Antibody Fv variants against the RecR Toprim domain

The target was the Toprim domain of recombination protein RecR from Cutibacterium acnes: SMICVVEESKDVIAVERTRQFRGLYHVLGGAISPLDGKGPADLHIRELCQRLADETVTEVILATNPNLEGEATATYLSRLIAPMGVTVSRLASGLP

The starting Fv, numbered sequentially along each chain, was: VH: EVTLKESGPALVKPTQTLTLTCTFSGFRSFLDVRILGWIRQPPGKALEWLANIFWNDAKYYNPSLKNRLTISKDTSKNQVVLTMTNMDPVDTATYYCARTRGSRIVVWGQGTMVTVSS VL: DIQMTQSPSSLSASVGDRVTITCLASEDIFDLLAWYQQKPGKAPKLLIYAADRLESGVPSRFSGSGSGTDYTLTISSLQPEDFATYYCQQGFDLPGTFGGGTKVEIK

Here is the predicted structure of the unmutated complex.
């Protein structure tokens, strides 16, 4: 199965409207922001790791916003979770 | 259910290269198994992780042993091969093939004892 | 690399006792911790993963807890078949390092 990772709950609606994804969602609760002092510990990354510890998830789609903070968050997540044996990809074109 | 079986020599002389083969069954392909690796345990001592190989051919090695280890896969034979160069008596251990799922080892082979001595 | 410090290195307990084994990680491992049981002459067996999730087929007397760097395996009522060595392993960063083990002796 697949998980699509988004920054905020409202982003789930945006991804659903593209009709390009069928699966589960994970809401991070924001993005990594050095200027705002917001790091990985301030996001729901621990919960994501716990969900990925299950054998049933084989693919993660990173759908954070197409800006500096969203791309930094996607890069961090990709490096963190790829060793867990899931296929990691970035949502093409980003969120509408 | 996947099963794992290790094969290789029981005795190796110092300086020789050890070659261990892990054959998996119970799954159709390595794409379904996703991650296989090797762990060793010297007699009476703790477990030590050696290497993992992923379905997409990504490879990870124990940094303290990286210059001595090579891991590869042969998908046509459902096999993963570990080579370890320049063997020394301190490398005497039971070597396990292991399947990793996410962040833990879910399947262990029965292990093969390798003794390194003159 | 992430160091795993496991304590105690050995313990003796009676059947029916509550047993607690601890594992400390040198840095946050985001709850990606597994516990294994190993009996003499056999390969290890997975008990707990993701800190507190019980592997299928493992008796409910085994439980895991902890977060961050501090983790605990508990056996609520020790049984004769629980005589074994127990290992923790972090699964957050490669290499997936193991603790030094805890030998549990019944008596």
């Amino acid at each position: 199965s697949m998980i699509c990772v988004v920054e905020e709950s409202k982003d789930v609606i945006a991804v659903e409207r593209t009709r390009q994804f069928r699966g589960l969602y994970h809401v991070l609760g924001g993005a990594i922001s050095p200027l705002d002092g917001k790091g990985p510990a301030d996001l729901h990354i621990r919960e994501l790791c716990q969900r990925l510890a299950d054998e049933t998830v084989t693919e993660v789609i990173l759908a954070t916003n197409p800006n500096l903070e969203g791309e930094a968050t996607a890069t961090y997540l990709s490096r963190l979770i790829a060793p867990m044996g899931v296929t990691v990809s970035r949502l093409a074109s980003g969120l509408p | 259910e996947v099963t794992l079986k290790e094969s290789g020599p029981a005795l190796v002389k110092p300086t020789q290269t050890l070659t261990l083969t892990c054959t998996f069954s119970g799954f159709r392909s390595f794409l379904d198994v996703r991650i296989l690796g090797w762990i060793r345990q010297p007699p009476g001592k703790a477990l030590e992780w050696l290497a993992n190989i992923f379905w997409n051919d990504a490879k990870y090695y124990n940094p303290s042993l990286k210059n001595r280890l090579t891991i590869s896969k042969d998908t046509s034979k459902n096999q993963v091969v570990l080579t370890m160069t320049n063997m020394d008596p301190v490398d005497t251990a039971t070597y396990y093939c292991a399947r990793t799922r996410g962040s833990r080892i879910v399947v262990w082979g029965q292990g093969t004892m390798v003794t390194v001595s003159s | 690399d992430i160091q795993m410090t496991q304590s105690p290195s050995s313990l003796s307990a009676s059947v029916g006792d509550r047993v607690t084994i601890t594992c400390l990680a040198s840095e946050d491992i985001f709850d990606l911790l597994a516990w294994y049981q190993q009996k003499p002459g056999k390969a290890p067996k997975l008990l707990i993963y993701a800190a507190d999730r019980l592997e299928s087929g493992v008796p409910s007397r085994f439980s895991g807890s902890g977060s961050g760097t501090d983790y605990t395996l508990t056996i609520s009522s020790l049984q004769p078949e629980d005589f074994a060595t127990y290992y923790c392993q972090q699964g957050f960063d490669l290499p997936g390092t193991f603790g030094g083990g805890t030998k549990v002796e019944i008596k």

Every structure and every effect on binding described here came from computation, and none was measured.

The first design changed W to Y at position 55 and R to F at position 104 of VH, and R to Y at position 53 of VL. Predicted binding was weaker than for the starting Fv, which remained the parent. Neither molecule could be placed reliably on the target, so contacts could not explain the difference.

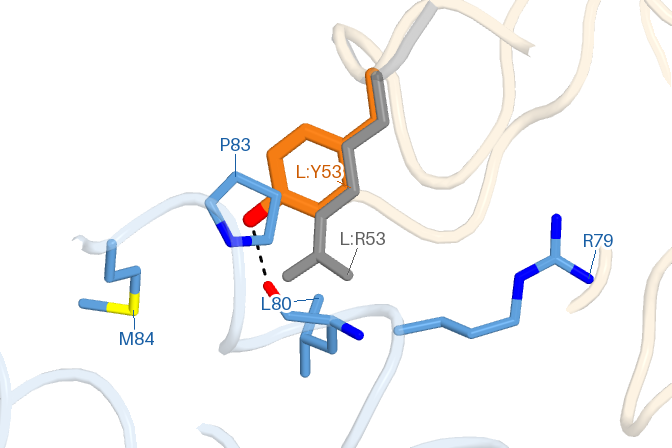
R to Y at VL position 53 near target R79, L80, P83 and M84, with the old binder laid onto the new pose, the old side chain gray, the new one orange and target residues blue. Throughout, dashed lines are the polar contacts of just the one model drawn; the text counts only contacts that most of the models share.

Next came R to L at position 34 and R to Y at position 101 of VH, with F to E at position 30 of VL. By the model, this design was less likely to bind, and it was dropped. Its placement was also uncertain, leaving no structural explanation.

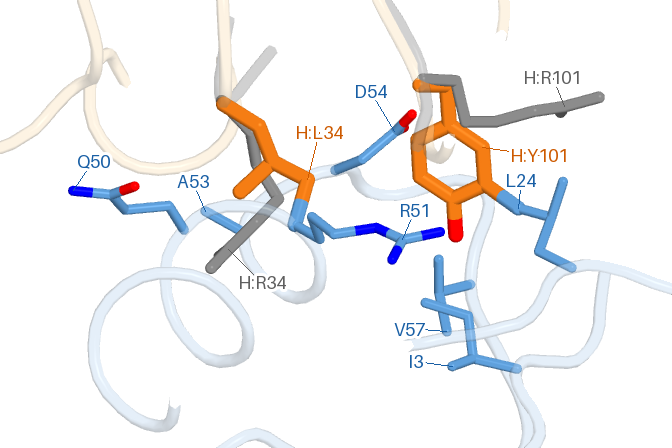
R to L at VH position 34 and R to Y at VH position 101, with the old binder laid onto the new pose, near target Q50, R51, A53 and D54.

The third design changed F to L at position 54, A to D at position 58 and R to K at position 104, all in VH. Predicted affinity was higher, and this became the parent. The Fv now had a credible placement. In CDR-H2, VH L54 lay against target G85 and VH D58 made no lasting contact, while VH K104 in CDR-H3 grazed target A53. Leucine may have fitted beside the glycine more easily than phenylalanine, but no replacement was isolated.

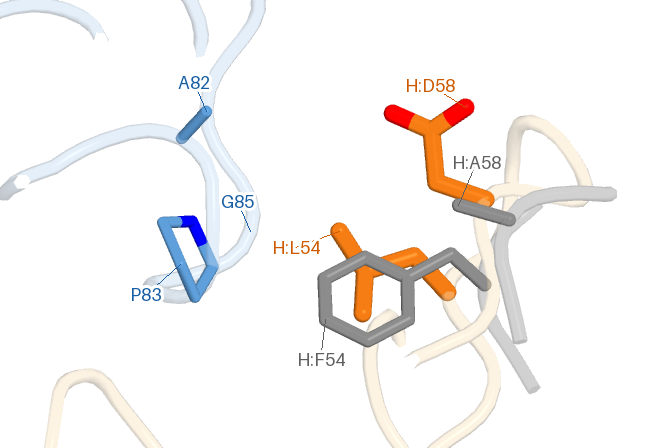
F to L at VH position 54 and A to D at VH position 58, with target A82, P83 and G85.

Replacing I with Y at position 35 of VH made predicted binding much weaker. The isoleucine, in CDR-H1, had rested against target M84 and G85, whereas the tyrosine design could not be placed with confidence. A large aromatic ring probably had too little room there, and the parent was kept.

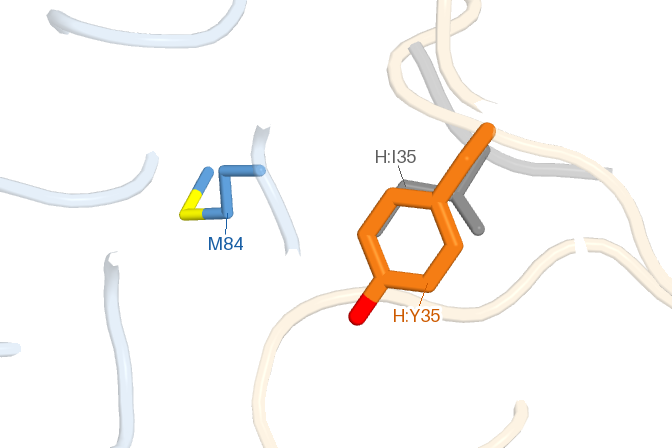
I to Y at VH position 35, with target M84.

The next design combined I to V at position 35, G to R at position 102 and K to R at position 104 of VH. Predicted binding was much stronger, and all three were carried forward. VH G102 had only brushed target L52, A53 and M84. The arginine hydrogen-bonded to the backbone of target L52 and V57 and lay along L52, A53, E55 and V86. VH R104 formed a salt bridge with target E55 that the lysine had lacked. VH V35 touched target M84 and G85 more lightly, and VH W55 gained contact with G85. Arginine can pair its tip with backbone carbonyls while its stem covers nonpolar surface, which plausibly helped at VH 102, although the gain belonged to the set.

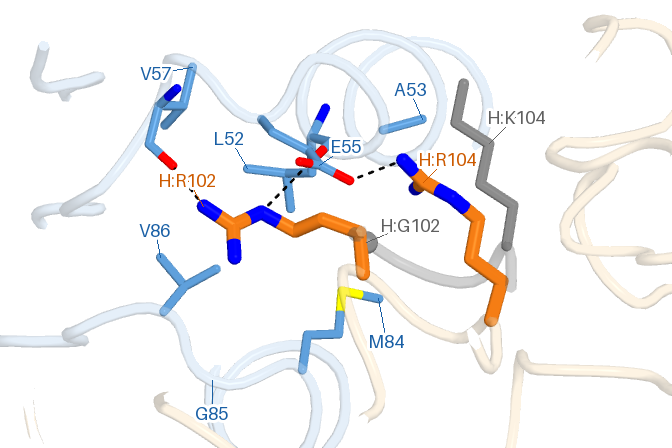
G to R at VH position 102 and K to R at VH position 104, with target L52, A53, E55, V57 and V86.

R to N at position 34 and Y to K at position 60 of VH, together with L to I at position 32 of VL, lowered predicted affinity. VH R34 had hydrogen-bonded to the backbone of target G85, and the VH Y60 ring had lain against target P83. Neither new residue held a contact, whereas VL I32 still met target C49. The VH losses seemed the likelier cause, and new contacts nearby with target G85 to T87 did not rescue the design.

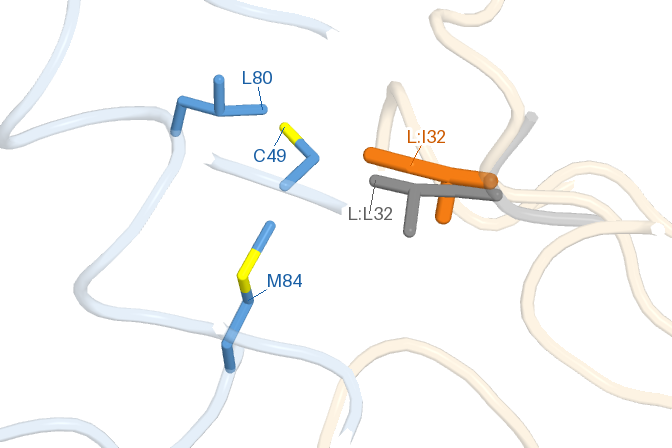
L to I at VL position 32, with target C49, L80 and M84.

With L to F at position 54 of VH, and A to L at position 50 and R to Y at position 53 of VL, the model rated the Fv far less likely to bind. No reliable placement remained. In the parent, VH L54 skimmed target A82, P83 and G85, VL A50 skimmed target A53, and VL R53 hydrogen-bonded to the backbone of target Q50. Added bulk or the loss of that bond could have been responsible.

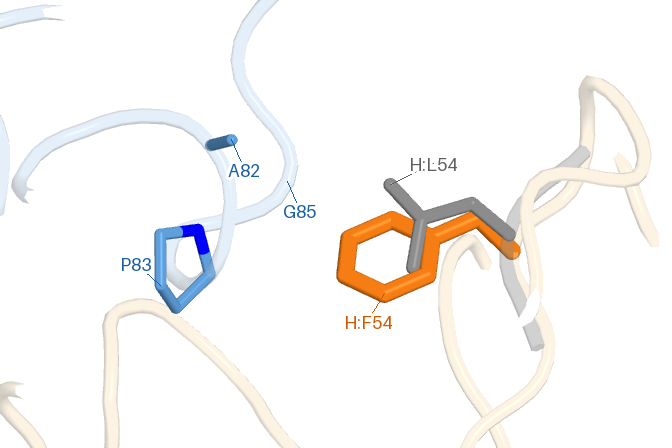
L to F at VH position 54, with target A82, P83 and G85.

Another design changed D to E at position 32 of VH, and F to L at position 30 and D to S at position 93 of VL. Predicted binding was weaker. VL F30, in CDR-L1, had covered target P40, A41, I45 and R46, and leucine retained only I45. The other two positions had no persistent target contact before or after, though they could have acted indirectly through loop shape or charge.

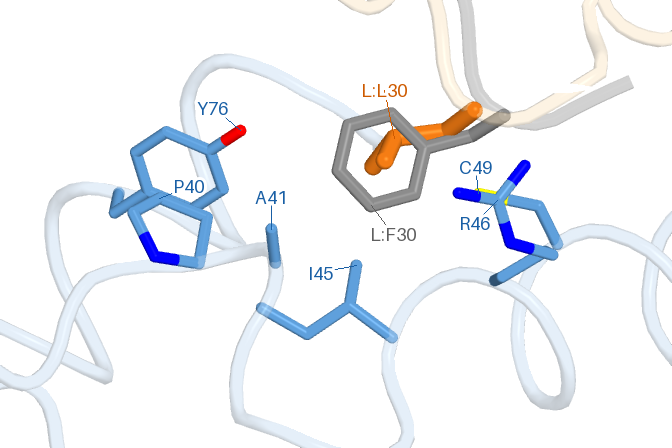
F to L at VL position 30, with target P40, A41, I45 and R46.

The single replacement of L to H at position 54 of VH gave much lower predicted affinity. Leucine's light contacts with target A82, P83 and G85 gave way to histidine pressing on P83, and VL F30 lost target P40 and A41. A rigid, polar ring may have suited this nonpolar patch poorly and shifted the Fv, but the contacts did not fully explain so large a drop.

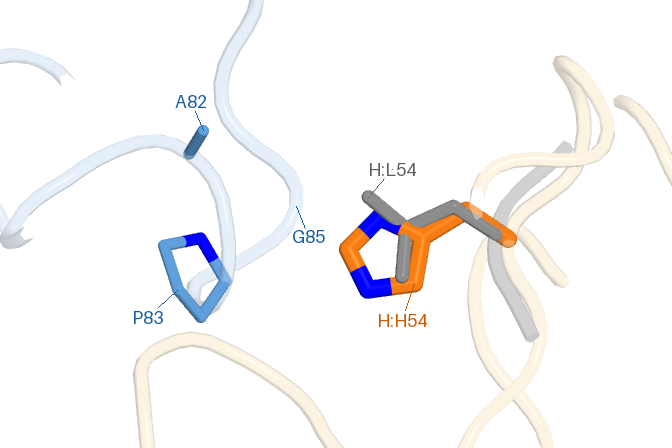
L to H at VH position 54, with target A82, P83 and G85.

R to I at position 102 and R to Y at position 104 of VH were then paired with L to I at position 32 of VL. Predicted binding was slightly weaker. VH I102 made nonpolar contacts with target L52, A53 and M84 but could not supply arginine's side-chain hydrogen bonds. VH Y104 gave up the salt bridge to target E55, and VL I32 stayed on target C49. Hydrophobic contact may have offset part of the polar loss.

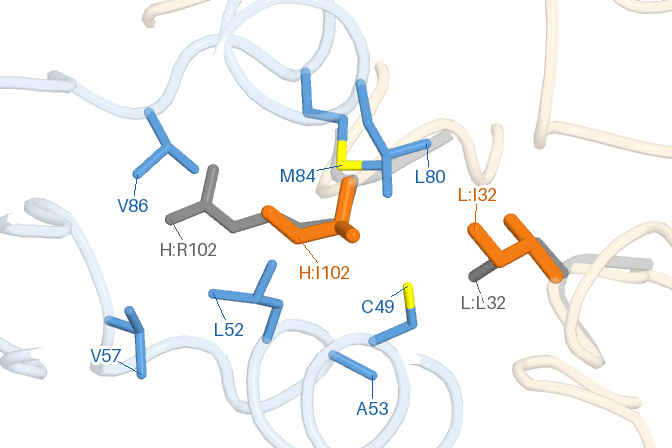
R to I at VH position 102 and L to I at VL position 32, with target C49, L52, A53 and M84.

Changing F to V at position 92 of VL made the design more likely to bind, by the model, and it became the parent. Both side chains at this CDR-L3 site met target L80, so the differences lay elsewhere. VH R102 and VL L32 both gained contact with target M84, and VH R102 added a backbone-to-backbone hydrogen bond to it. VL D28 lost a salt bridge with target R46, and VL F30 lost target A41. The smaller valine perhaps let the Fv settle closer around the methionine.

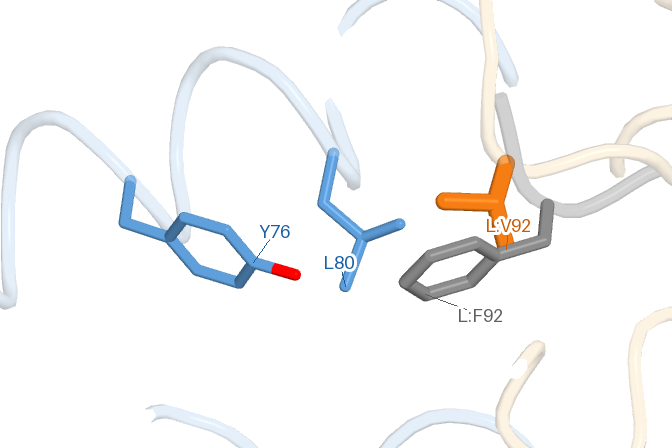
F to V at VL position 92, with target Y76 and L80.

On this parent, W to Y at position 55 and R to L at position 101 of VH, with F to L at position 30 of VL, left predicted affinity about the same and were not kept. VH Y55 stayed against target G85 and added a hydrogen bond to T87. VH L101 still touched target E55 without the salt bridge, which VH R99 now supplied. VL L30 traded target P40 and I45 for C49 and L80. Gains and losses appeared to balance.

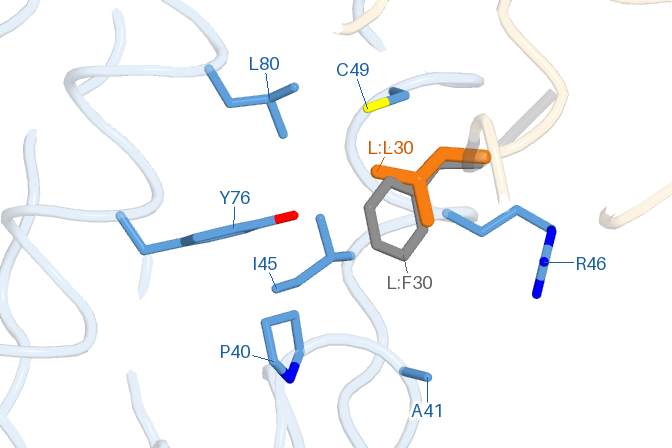
F to L at VL position 30, with target P40, I45, R46, C49 and L80.

Tested alone, F to L at position 30 of VL made no appreciable difference to predicted binding, and the parent stood. Phenylalanine's firm contacts with target P40, I45 and R46 became glancing ones with I45, R46, Y76 and L80, while VL D28 regained its salt bridge to target R46. The aromatic ring therefore seemed dispensable in this background.

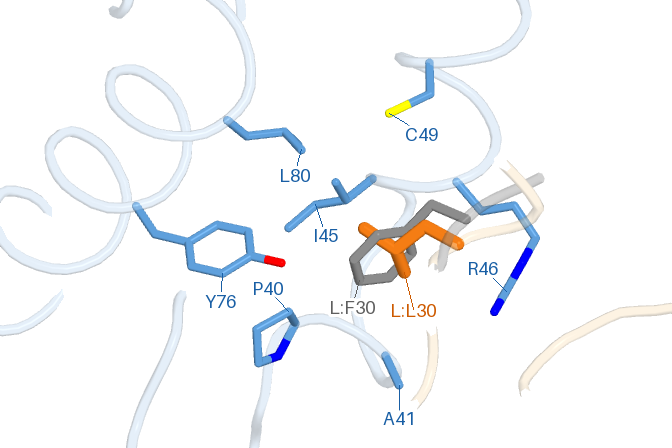
F to L at VL position 30, with target I45, R46, Y76 and L80.

A design with R to L at position 101 of VH, and F to L at position 30 and V to A at position 92 of VL, had slightly lower predicted affinity. VL A92 scarcely reached target L80, VL L30 made only light contacts, and the salt bridges from VH positions 101 and 104 to target E55 were both lost. Since the leucines had been tolerated in an earlier combination, alanine may have been a little too small.

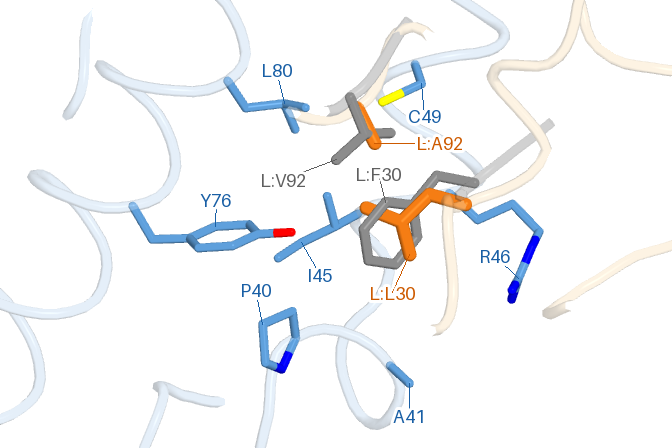
F to L at VL position 30 and V to A at VL position 92, with target I45, R46, Y76 and L80.

After R to N at position 101 of VH, the Fv was about as likely to bind, by the model, and the parent was retained. Asparagine hydrogen-bonded to target E55 in place of arginine's salt bridge. A neutral polar residue apparently sufficed at this CDR-H3 position, perhaps because VH R104 still offered a positive charge.

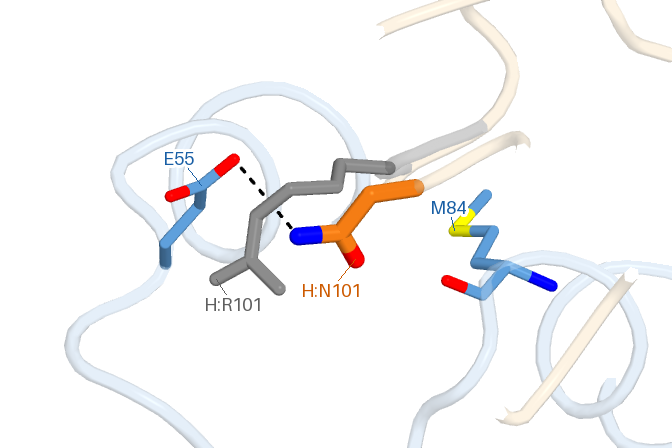
R to N at VH position 101, with target E55 and M84.

Y to F at position 60 and R to L at position 102 of VH, with D to E at position 31 of VL, made predicted binding much weaker. VH L102 kept the main-chain bond to target M84 but lost the hydrogen bonds to the backbone of L52 and V57. VH F60 left target P83 and only grazed A82. VL E31 preserved the salt bridge with target R46 but not the hydrogen bond to Q50. An earlier design without VH R102 had suffered only slightly, so the losses probably added up.

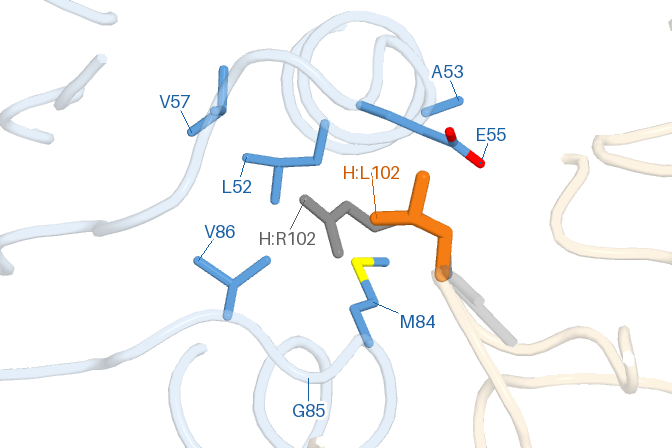
R to L at VH position 102, with target L52, A53, E55, V57 and M84.

The following design changed L to M at position 36 and R to F at position 104 of VH, and F to L at position 30 of VL. Predicted affinity was lower. VH F104 lost the salt bridge to target E55 and found no other partner, VH position 36 had no stable contact either way, and VL L30 touched the target loosely. With that VL replacement neutral alone, the missing charge was the most plausible cause.

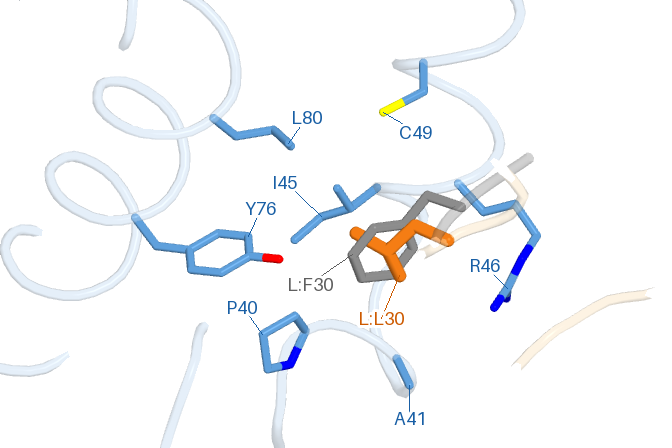
F to L at VL position 30, with target P40, A41, I45, R46, Y76 and L80.

S to I at position 103 of VH left predicted binding essentially unchanged and was not adopted. Serine had just reached target M84, whereas isoleucine sat against both P83 and M84. Neighbouring VH R102 exchanged its main-chain bond to target M84 for a side-chain one. The added nonpolar contact brought no net benefit.

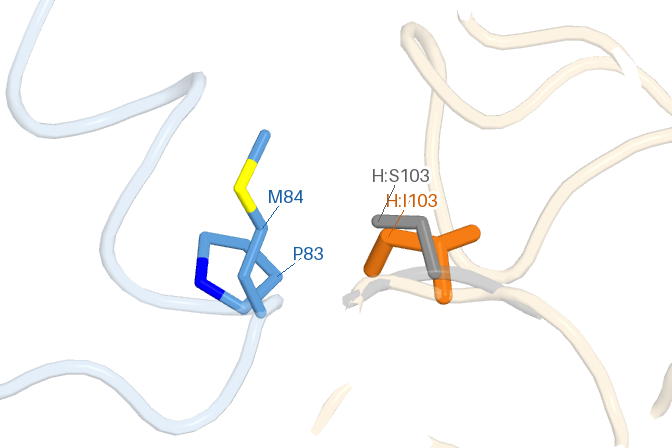
S to I at VH position 103, with target P83 and M84.

The best design overall was the one that introduced VL V92. It also differed from the start by VH V35, L54, D58 and R102, and it had much stronger predicted binding and a confidently modelled interface: VH: EVTLKESGPALVKPTQTLTLTCTFSGFRSFLDVRVLGWIRQPPGKALEWLANILWNDDKYYNPSLKNRLTISKDTSKNQVVLTMTNMDPVDTATYYCARTRRSRIVVWGQGTMVTVSS VL: DIQMTQSPSSLSASVGDRVTITCLASEDIFDLLAWYQQKPGKAPKLLIYAADRLESGVPSRFSGSGSGTDYTLTISSLQPEDFATYYCQQGVDLPGTFGGGTKVEIK

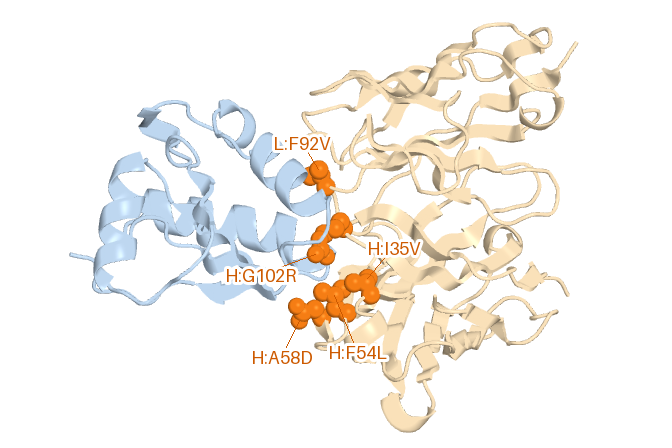
The whole final complex, with the target pale blue, the binder pale orange and the side chains that differ from the start as orange spheres.

The predictions favored a binder that met target E55 and the nearby backbone with arginines from CDR-H3. VH R102 bonded to the backbone of target L52, V57 and M84, and VH R104 paired with E55, while VH position 101 also accepted asparagine. Further polar links ran from VH R34 to target G85, from VL R53 to target Q50, and from VL D31 to target R46 and Q50. The target's nonpolar stretch from L80 to G85 was covered by aromatic VH W55 and Y60 and aliphatic VL L32, V92 and L94. VL position 30 took phenylalanine or leucine in the best background, and VH position 103 took serine or isoleucine.

Beside that nonpolar stretch, the predictions favored modest aliphatic side chains, as in VH V35, VH L54 and VL V92. The clearest things to avoid were rings at those sites: tyrosine at VH 35, histidine at VH 54 and, less severely, phenylalanine at VL 92. Designs that removed VH R34, Y60, R102 or the positive charge at VH 104 also had lower predicted affinity, although those replacements were tested only in combination.